Researcher: The target is an XRE family transcriptional regulator from Burkholderiaceae, or possibly one domain of it. Its sequence is: MQTHYLPHEETNQALAAEPRGFTPSPARFLPKEEVAACVTYRDAVRLCWKHRNPRGMTQRTLAEHLDIPASHLSSMLNEEPVDENGKARQDLPARLIDETQRVAGNRGISQWLMRQARLTIMEEVINSQGNL

The starting design is a 78-residue minibinder: MKKLKISKEEYELILAFLKNFNPELAEMFEYLFTQNESSIIDGDDIISYVDEEGLEEYKKKMDEAYEIMERIYKEAEQ

This is the structural model for those sequences.
């Protein structure tokens, strides 16, 4: 790990010893059991919102920070991924993950994505060898 | 060779995350699924065939990254 290199503009690998996504604060990292319980990306986004700080923050406030309509955010945070007409609701665009986590004050979405990246690779290695 | 499979949607989400978390891993992930000569698109899925050495290299780097994240997570719990 090359964690001691401190460039003028910070790079992700140069800050591995102090990564922004993993800055130590008890409220910044969600319990791993709750992250593991998320089945979908929507679940992880909803978990990030659930643990927002301050807890009184409204969806309208987050939507203003994200520069999106509050109705779009409400749709992205809805428990049901499909509306009454059978159409898929929007999910939080990937470009907004960092700001959502910054405003909400936790890294739940990043925690879930890292877990998914590992599980996807392990699942395909275990599963695919025997079927061909 | 080993066959890997991921949906396009999940690939894009993970790649976007990795580019910010660990650019070296992002580059390896991108190579593993979309940049090598054996990758193909099958509907909503990306299918890639990799040799065992390439896959083991990626797994070692991914495990290293998980170890770092796990250490940070445990420190935040205290």
């Amino acid at each position: 790990m090359q964690t001691h290199y401190l460039p003028h503009e910070e790079t992700n690998q140069a800050l591995a010893a102090e990564p922004r996504g993993f800055t130590p604060s008890p409220a910044r990292f969600l319990p791993k059991e709750e992250v593991a319980a998320c089945v979908t990306y929507r679940d992880a986004v909803r978990l990030c919102w659930k643990h927002r700080n301050p807890r009184g923050m409204t969806q309208r406030t987050l939507a203003e920070h994200l520069d999106i309509p509050a109705s779009h955010l409400s749709s992205m945070l809805n428990e049901e991924p499909v509306d009454e007409n059978g159409k898929a609701r929007q999910d939080l665009p990937a470009r907004l993950i960092d700001e959502t986590q910054r405003v909400a004050g936790n890294r739940g979405i990043s925690q879930w994505l890292m877990r998914q990246a590992r599980l996807t690779i392990m699942e395909e290695v275990i599963n695919s060898q025997g079927n061909l | 060779m080993k066959k890997l499979k991921i949906s396009k949607e999940e690939y894009e989400l993970i790649l976007a995350f990795l580019k910010n978390f660990n650019p070296e891993l992002a580059e390896m992930f991108e190579y593993l699924f979309t940049q090598n000569e054996s990758s193909i698109i099958d509907g909503d899925d990306i299918i890639s065939y990799v040799d065992e050495e390439g896959l083991e290299e990626y797994k070692k780097k991914m495990d290293e990254a998980y170890e770092i994240m796990e250490r940070i997570y445990k420190e935040a719990e205290q």

What is the site like?

Modeller: It is mostly helical, centred on the target's stretch from R107 to E124, with contributions from Y41, A94, D98 and loop residues such as F29. Every structure and outcome here is predicted, with no measurements involved. Each variant is compared with the working design, the best so far.

Researcher: Is it true that E10->L, in the binder's first helix, would leave binding unaffected?

Modeller: Yes, predicted binding is essentially unaffected. Glutamate hydrogen-bonds to target Q116 and T120, whereas leucine rests against target W112, apparently an even trade of polar for nonpolar contact. The starting design stays.

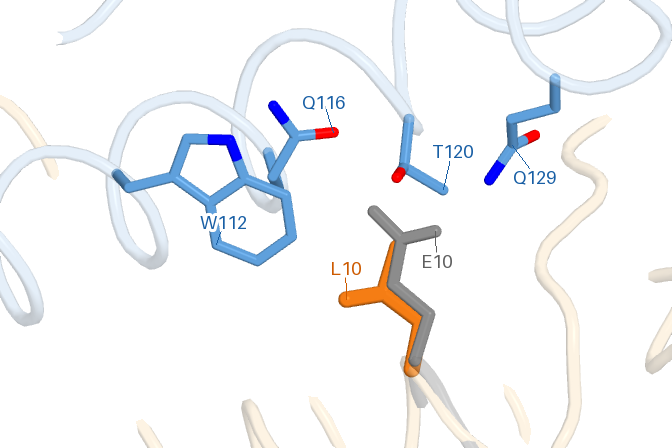
E10->L is shown near target W112, Q116 and T120, with the old side chain gray, the new one orange and target residues blue. Here and below, any dashes link polar atoms that lie close in one sampled model; the text counts only contacts that most of the models share.

Researcher: How does M69->F, in the third helix, alter recognition of the target?

Modeller: Predicted recognition is about the same, so the mutation is set aside. Methionine touches target Q111 and M114, while phenylalanine meets target F29 and S110 instead. Binder F33 also loses target I121.

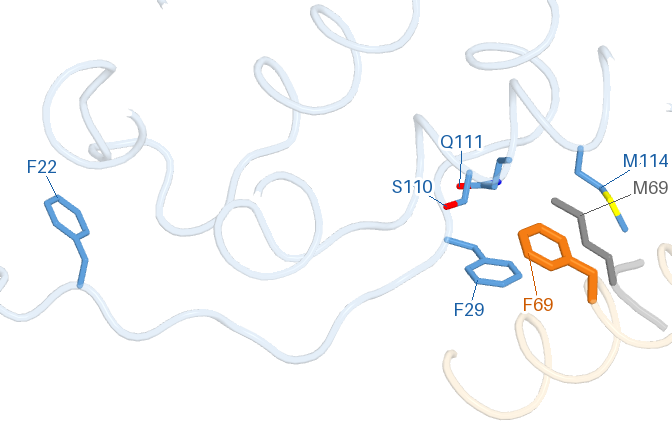
M69->F is shown with target F29, S110, Q111 and M114.

Researcher: Does M69->F + A76->E, both in that helix, confer improved recognition?

Modeller: No, modelled recognition is unaffected, and neither is kept. F69 lies against target F29, S110 and Q111. Position 76, previously without a steady partner, reaches target F29 and forms a salt bridge with R107, to no evident benefit.

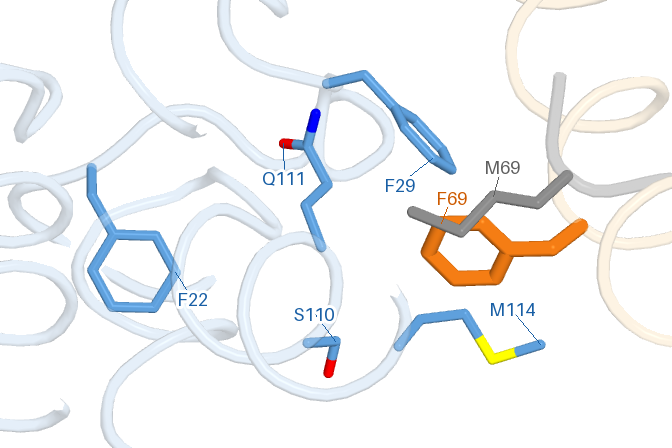
M69->F is shown among target F22, F29, S110 and Q111.

Researcher: Would E10->L + D44->E + M69->F leave binding unaffected?

Modeller: No, predicted binding rises, and this becomes the working design. L10 trades glutamate's hydrogen bonds for packing against target W112 and Q116. F69 keeps methionine's partners, target Q111 and M114, and adds F29 and S110. Binder loop position 44 has no lasting contact either way. Since E10->L and M69->F are each neutral alone and D44->E is not isolated, the credit belongs to the combination.

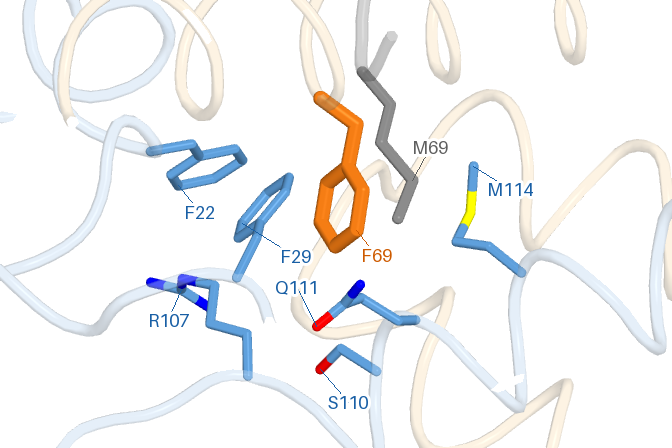
M69->F is shown beside target F29, S110, Q111 and M114.

Researcher: How does F21->V + K59->F, in the first and third helices, alter recognition?

Modeller: Recognition is predicted to worsen, so both are dropped. Valine loses the contact that F21 makes with target M114. F59 keeps lysine's contact with target I121 and adds M122. The binder shifts, its Y58 gaining a hydrogen bond to the backbone of target A117 and its Y66 losing target R118. Removing the ring at 21 may cost more than adding one at 59 returns.

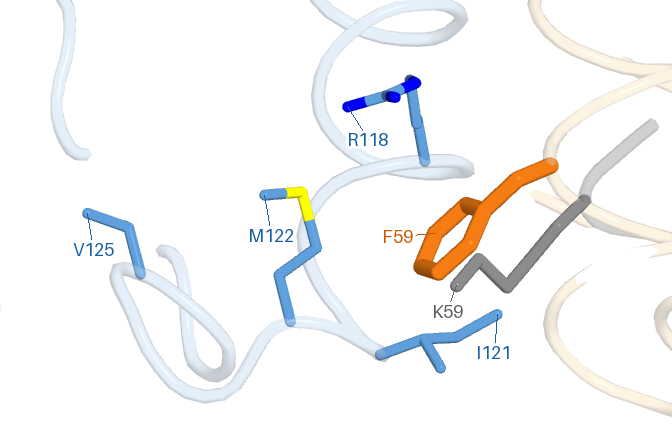
K59->F is shown with target I121 and M122.

Researcher: Does L13->P + G54->I, in those same helices, improve recognition?

Modeller: Yes, computed recognition improves, and both carry forward. L13 touches target Y41, while proline also reaches L113 as the binder repositions. Position 54 makes no steady contact before or after. Proline usually strains a helix, but its compact ring may suit this nonpolar patch, although the mutations' effects cannot be separated.

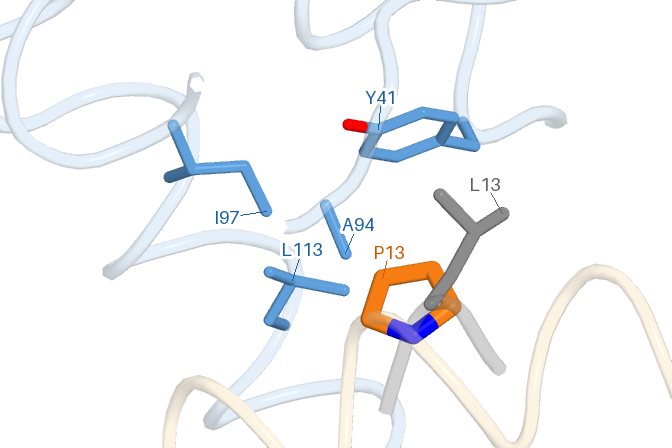
L13->P is shown with target Y41, A94 and L113.

Researcher: Is it true that F17->Y + F69->M + Y73->L would leave binding unaffected?

Modeller: No, predicted binding drops sharply, and the variant is discarded. In the working design, first-helix F17 sits against target S110, L113 and M114, F69 spans target F29, S110, Q111 and M114, and third-helix Y73 touches target F29. The variant cannot be placed reliably, so its contacts are unknown.

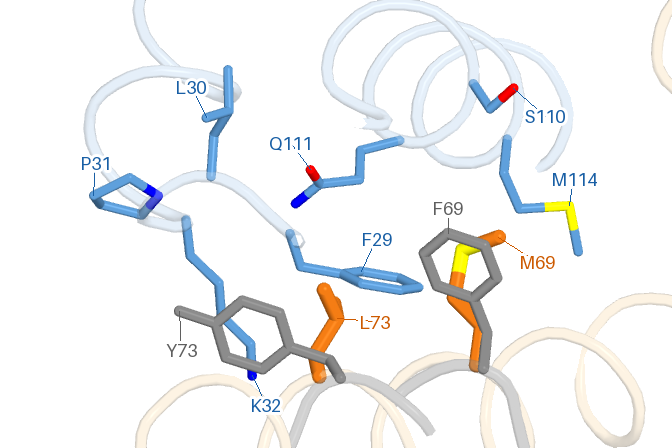
F69->M + Y73->L is shown with target F29, K32, Q111 and M114.

Researcher: How does I14->T, in the first helix, change recognition?

Modeller: Predicted recognition becomes far worse, so I14 stays. Isoleucine packs against target Q116 and A117; threonine retains only A117, and the binder moves. This lone mutation suggests that a smaller, more polar side chain fills the spot poorly.

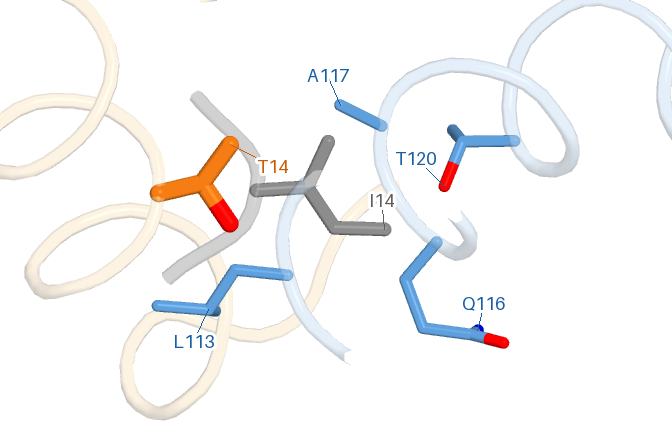
I14->T is shown with target L113, Q116, A117 and T120.

Researcher: Does F17->Y + F69->M confer improved recognition?

Modeller: No, modelled recognition is again far worse, with no dependable placement, and neither is kept. The loss therefore does not require Y73->L. Since earlier designs accommodate M69, suspicion falls on tyrosine's hydroxyl, which may fit badly where F17 meets target S110, L113 and M114. That remains an inference.

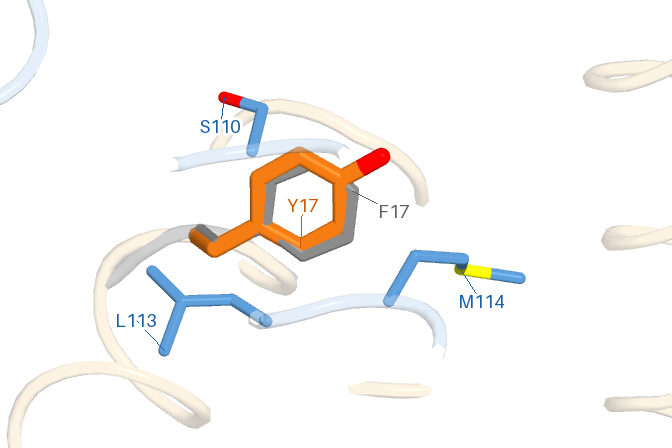
F17->Y is shown with target S110, L113 and M114, the variant laid onto the earlier design's pose.

Researcher: Would N20->K + E56->K leave binding as it is?

Modeller: No, binding is expected to drop, and the working design stands. N20, in the first helix, only grazes target D98, whereas lysine packs against it and forms a salt bridge. Third-helix position 56 has no steady partner in either form. These contacts do not explain the decline.

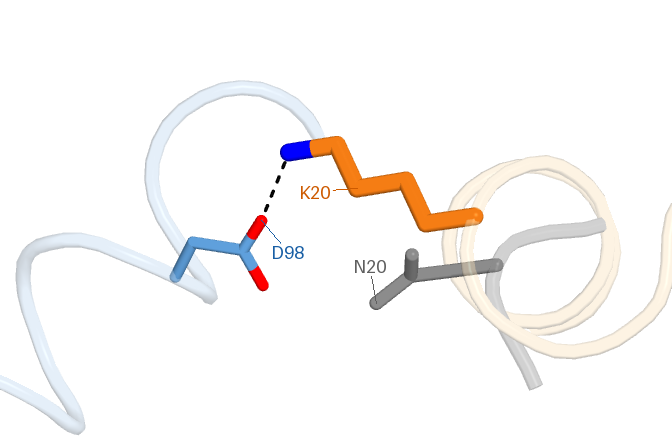
N20->K is shown with target D98.

Researcher: How does E9->D + A76->V alter recognition?

Modeller: It worsens in the prediction, so neither is adopted. Shortening first-helix E9 relieves its closeness to the like charge of target D91, and valine reaches target R28 and F29 where alanine has no stable contact. Both look helpful, leaving the loss unexplained.

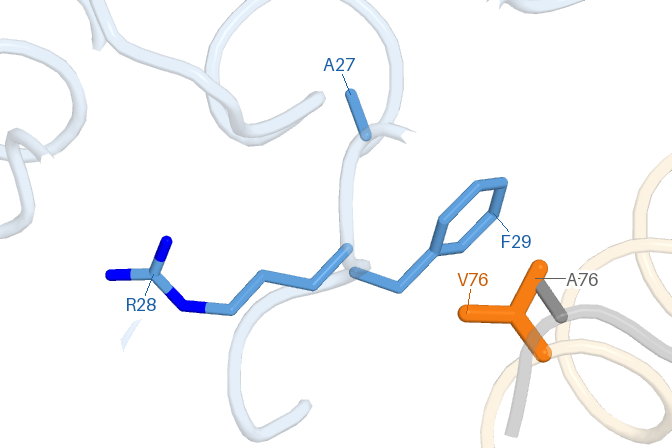
A76->V is shown with target R28 and F29, the old binder laid onto the new pose.

Researcher: Does M62->F, in the third helix, improve recognition?

Modeller: Yes, predicted recognition improves, and F62 joins the working design. Methionine contacts target M114, A117 and R118, while phenylalanine settles against A117 and I121. The binder's own F29 gains target A117, and its Y58 loses target I121. A broad, rigid ring plausibly suits this nonpolar helix face better than a flexible chain.

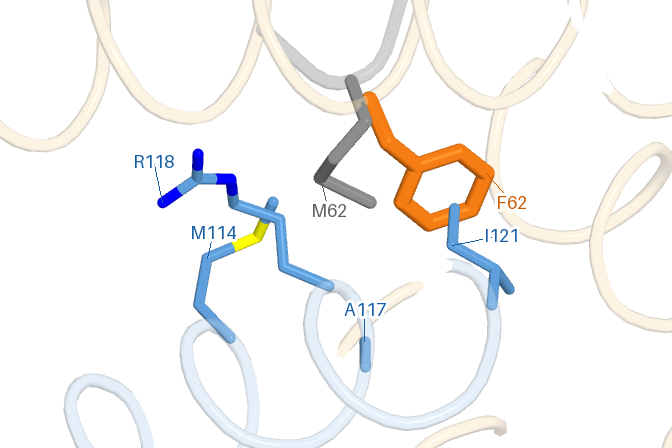
M62->F is shown with target M114, A117, R118 and I121.

Researcher: Is it true that E12->K + Y73->Q would leave binding unaffected?

Modeller: No, computed binding rises, and both are kept. First-helix position 12 just brushes target A94 either way. Glutamine keeps tyrosine's contact with target F29 but gives up K32. Binder P13, Y58 and F62 gain target A94, I121 and M114 respectively, while binder F29 leaves target A117 and I121, and binder L32 also leaves I121. The benefit may come from this redistributed packing.

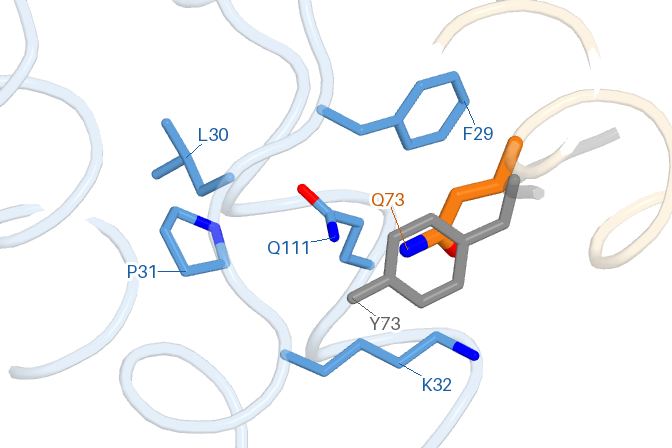
Y73->Q is shown with target F29 and K32.

Researcher: How does R71->K + Q73->Y + A76->E, all in the third helix, alter recognition?

Modeller: Predicted recognition worsens, so none carries forward. Position 71 has no steady contact either way, Y73 regains target K32, and E76 exchanges alanine's contact with target F29 for a salt bridge to R107. The binder shifts: its F29, L32 and F33 engage the target, but P13, Y58 and F62 lose their newly gained contacts.

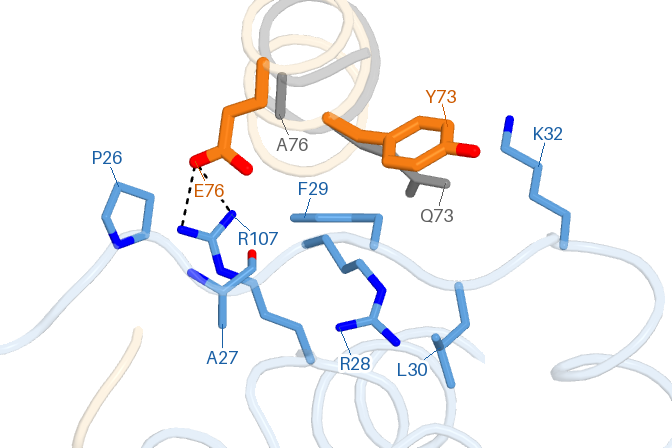
Q73->Y + A76->E is shown with target F29, K32 and R107.

Researcher: Does Q73->Y + A76->E, with R71 retained, improve recognition?

Modeller: No, modelled recognition worsens, and the pair is dropped. Both positions still touch target F29, and E76 adds the bridge to R107. Yet the binder shifts again, engaging its F29 and L32 while P13, Y58 and F62 lose the same contacts. The bridge apparently does not make up for that.

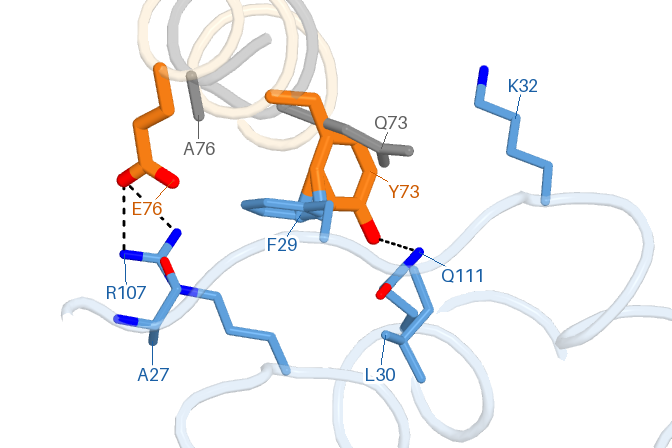
Q73->Y + A76->E is shown near target F29, R107 and Q111.

Researcher: Would E9->K + S48->A + Q73->Y leave binding unaffected?

Modeller: No, predicted binding drops, and the working design is retained. K9 removes the like-charge pairing with target D91 without finding a partner, and strand position 48 has no regular contact in either form. Y73 adds target K32, while binder A76 loses target F29. Each variant restoring Y73 fares worse, which implicates tyrosine, though it never returns alone.

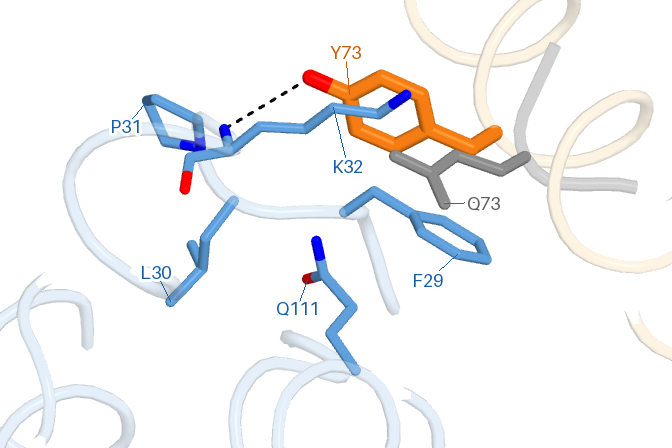
Q73->Y is shown with target F29, P31 and K32.

Researcher: How does I6->Y + F21->S alter recognition?

Modeller: Predicted recognition is far worse, so neither is kept. Position 6, on the first strand, touches target T120 with either side chain, but serine loses F21's packing against target F22 and M114. This echoes F21->V and suggests that the ring matters, although both replacements come with another mutation.

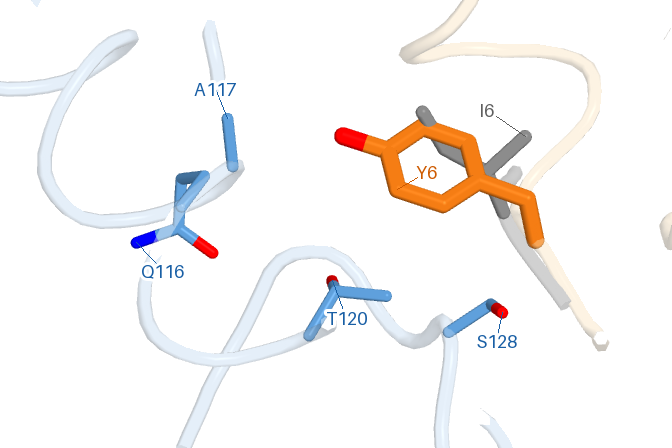
I6->Y is shown with target Q116, A117 and T120.

Researcher: Which design is best overall?

Modeller: The one carrying E10->L + E12->K + L13->P + D44->E + G54->I + M62->F + M69->F + Y73->Q. It is predicted to bind far better than the start, with a confidently modelled interface. Its sequence is: MKKLKISKELYKPILAFLKNFNPELAEMFEYLFTQNESSIIDGEDIISYVDEEILEEYKKKFDEAYEIFERIQKEAEQ

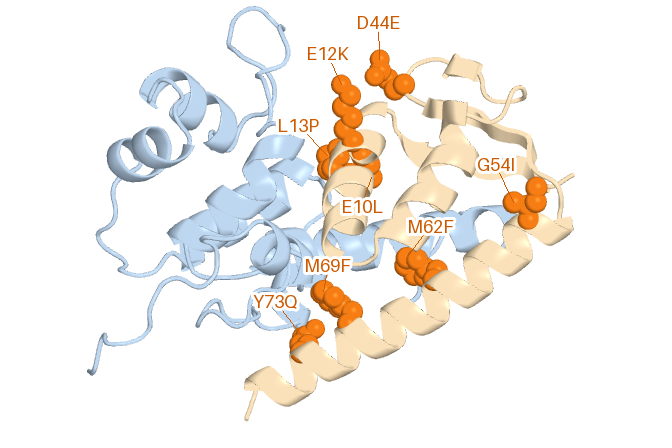
The whole final complex is shown with the target pale blue, the binder pale orange and side chains that differ from the start as orange spheres.

Researcher: What does this target want from a binder?

Modeller: The predictions favor nonpolar coverage of the target helix around L113, M114, A117 and I121. Single mutations give the clearest support to a branched hydrophobic residue at binder position 14 and an aromatic ring at 62. Combined mutations point, less firmly, to phenylalanine at 17, 21 and 69, all touching target M114, along with leucine at 10, compact proline at 13, and glutamine at 73 beside target F29.

They disfavor a smaller polar residue at 14 and, probably, small side chains at 21 or tyrosine at 17 or 73. Variants adding salt bridges to target D98 or R107, or easing repulsion near D91, bring no predicted gain, so the predictions favor preserving the central packing over adding charge pairs around it.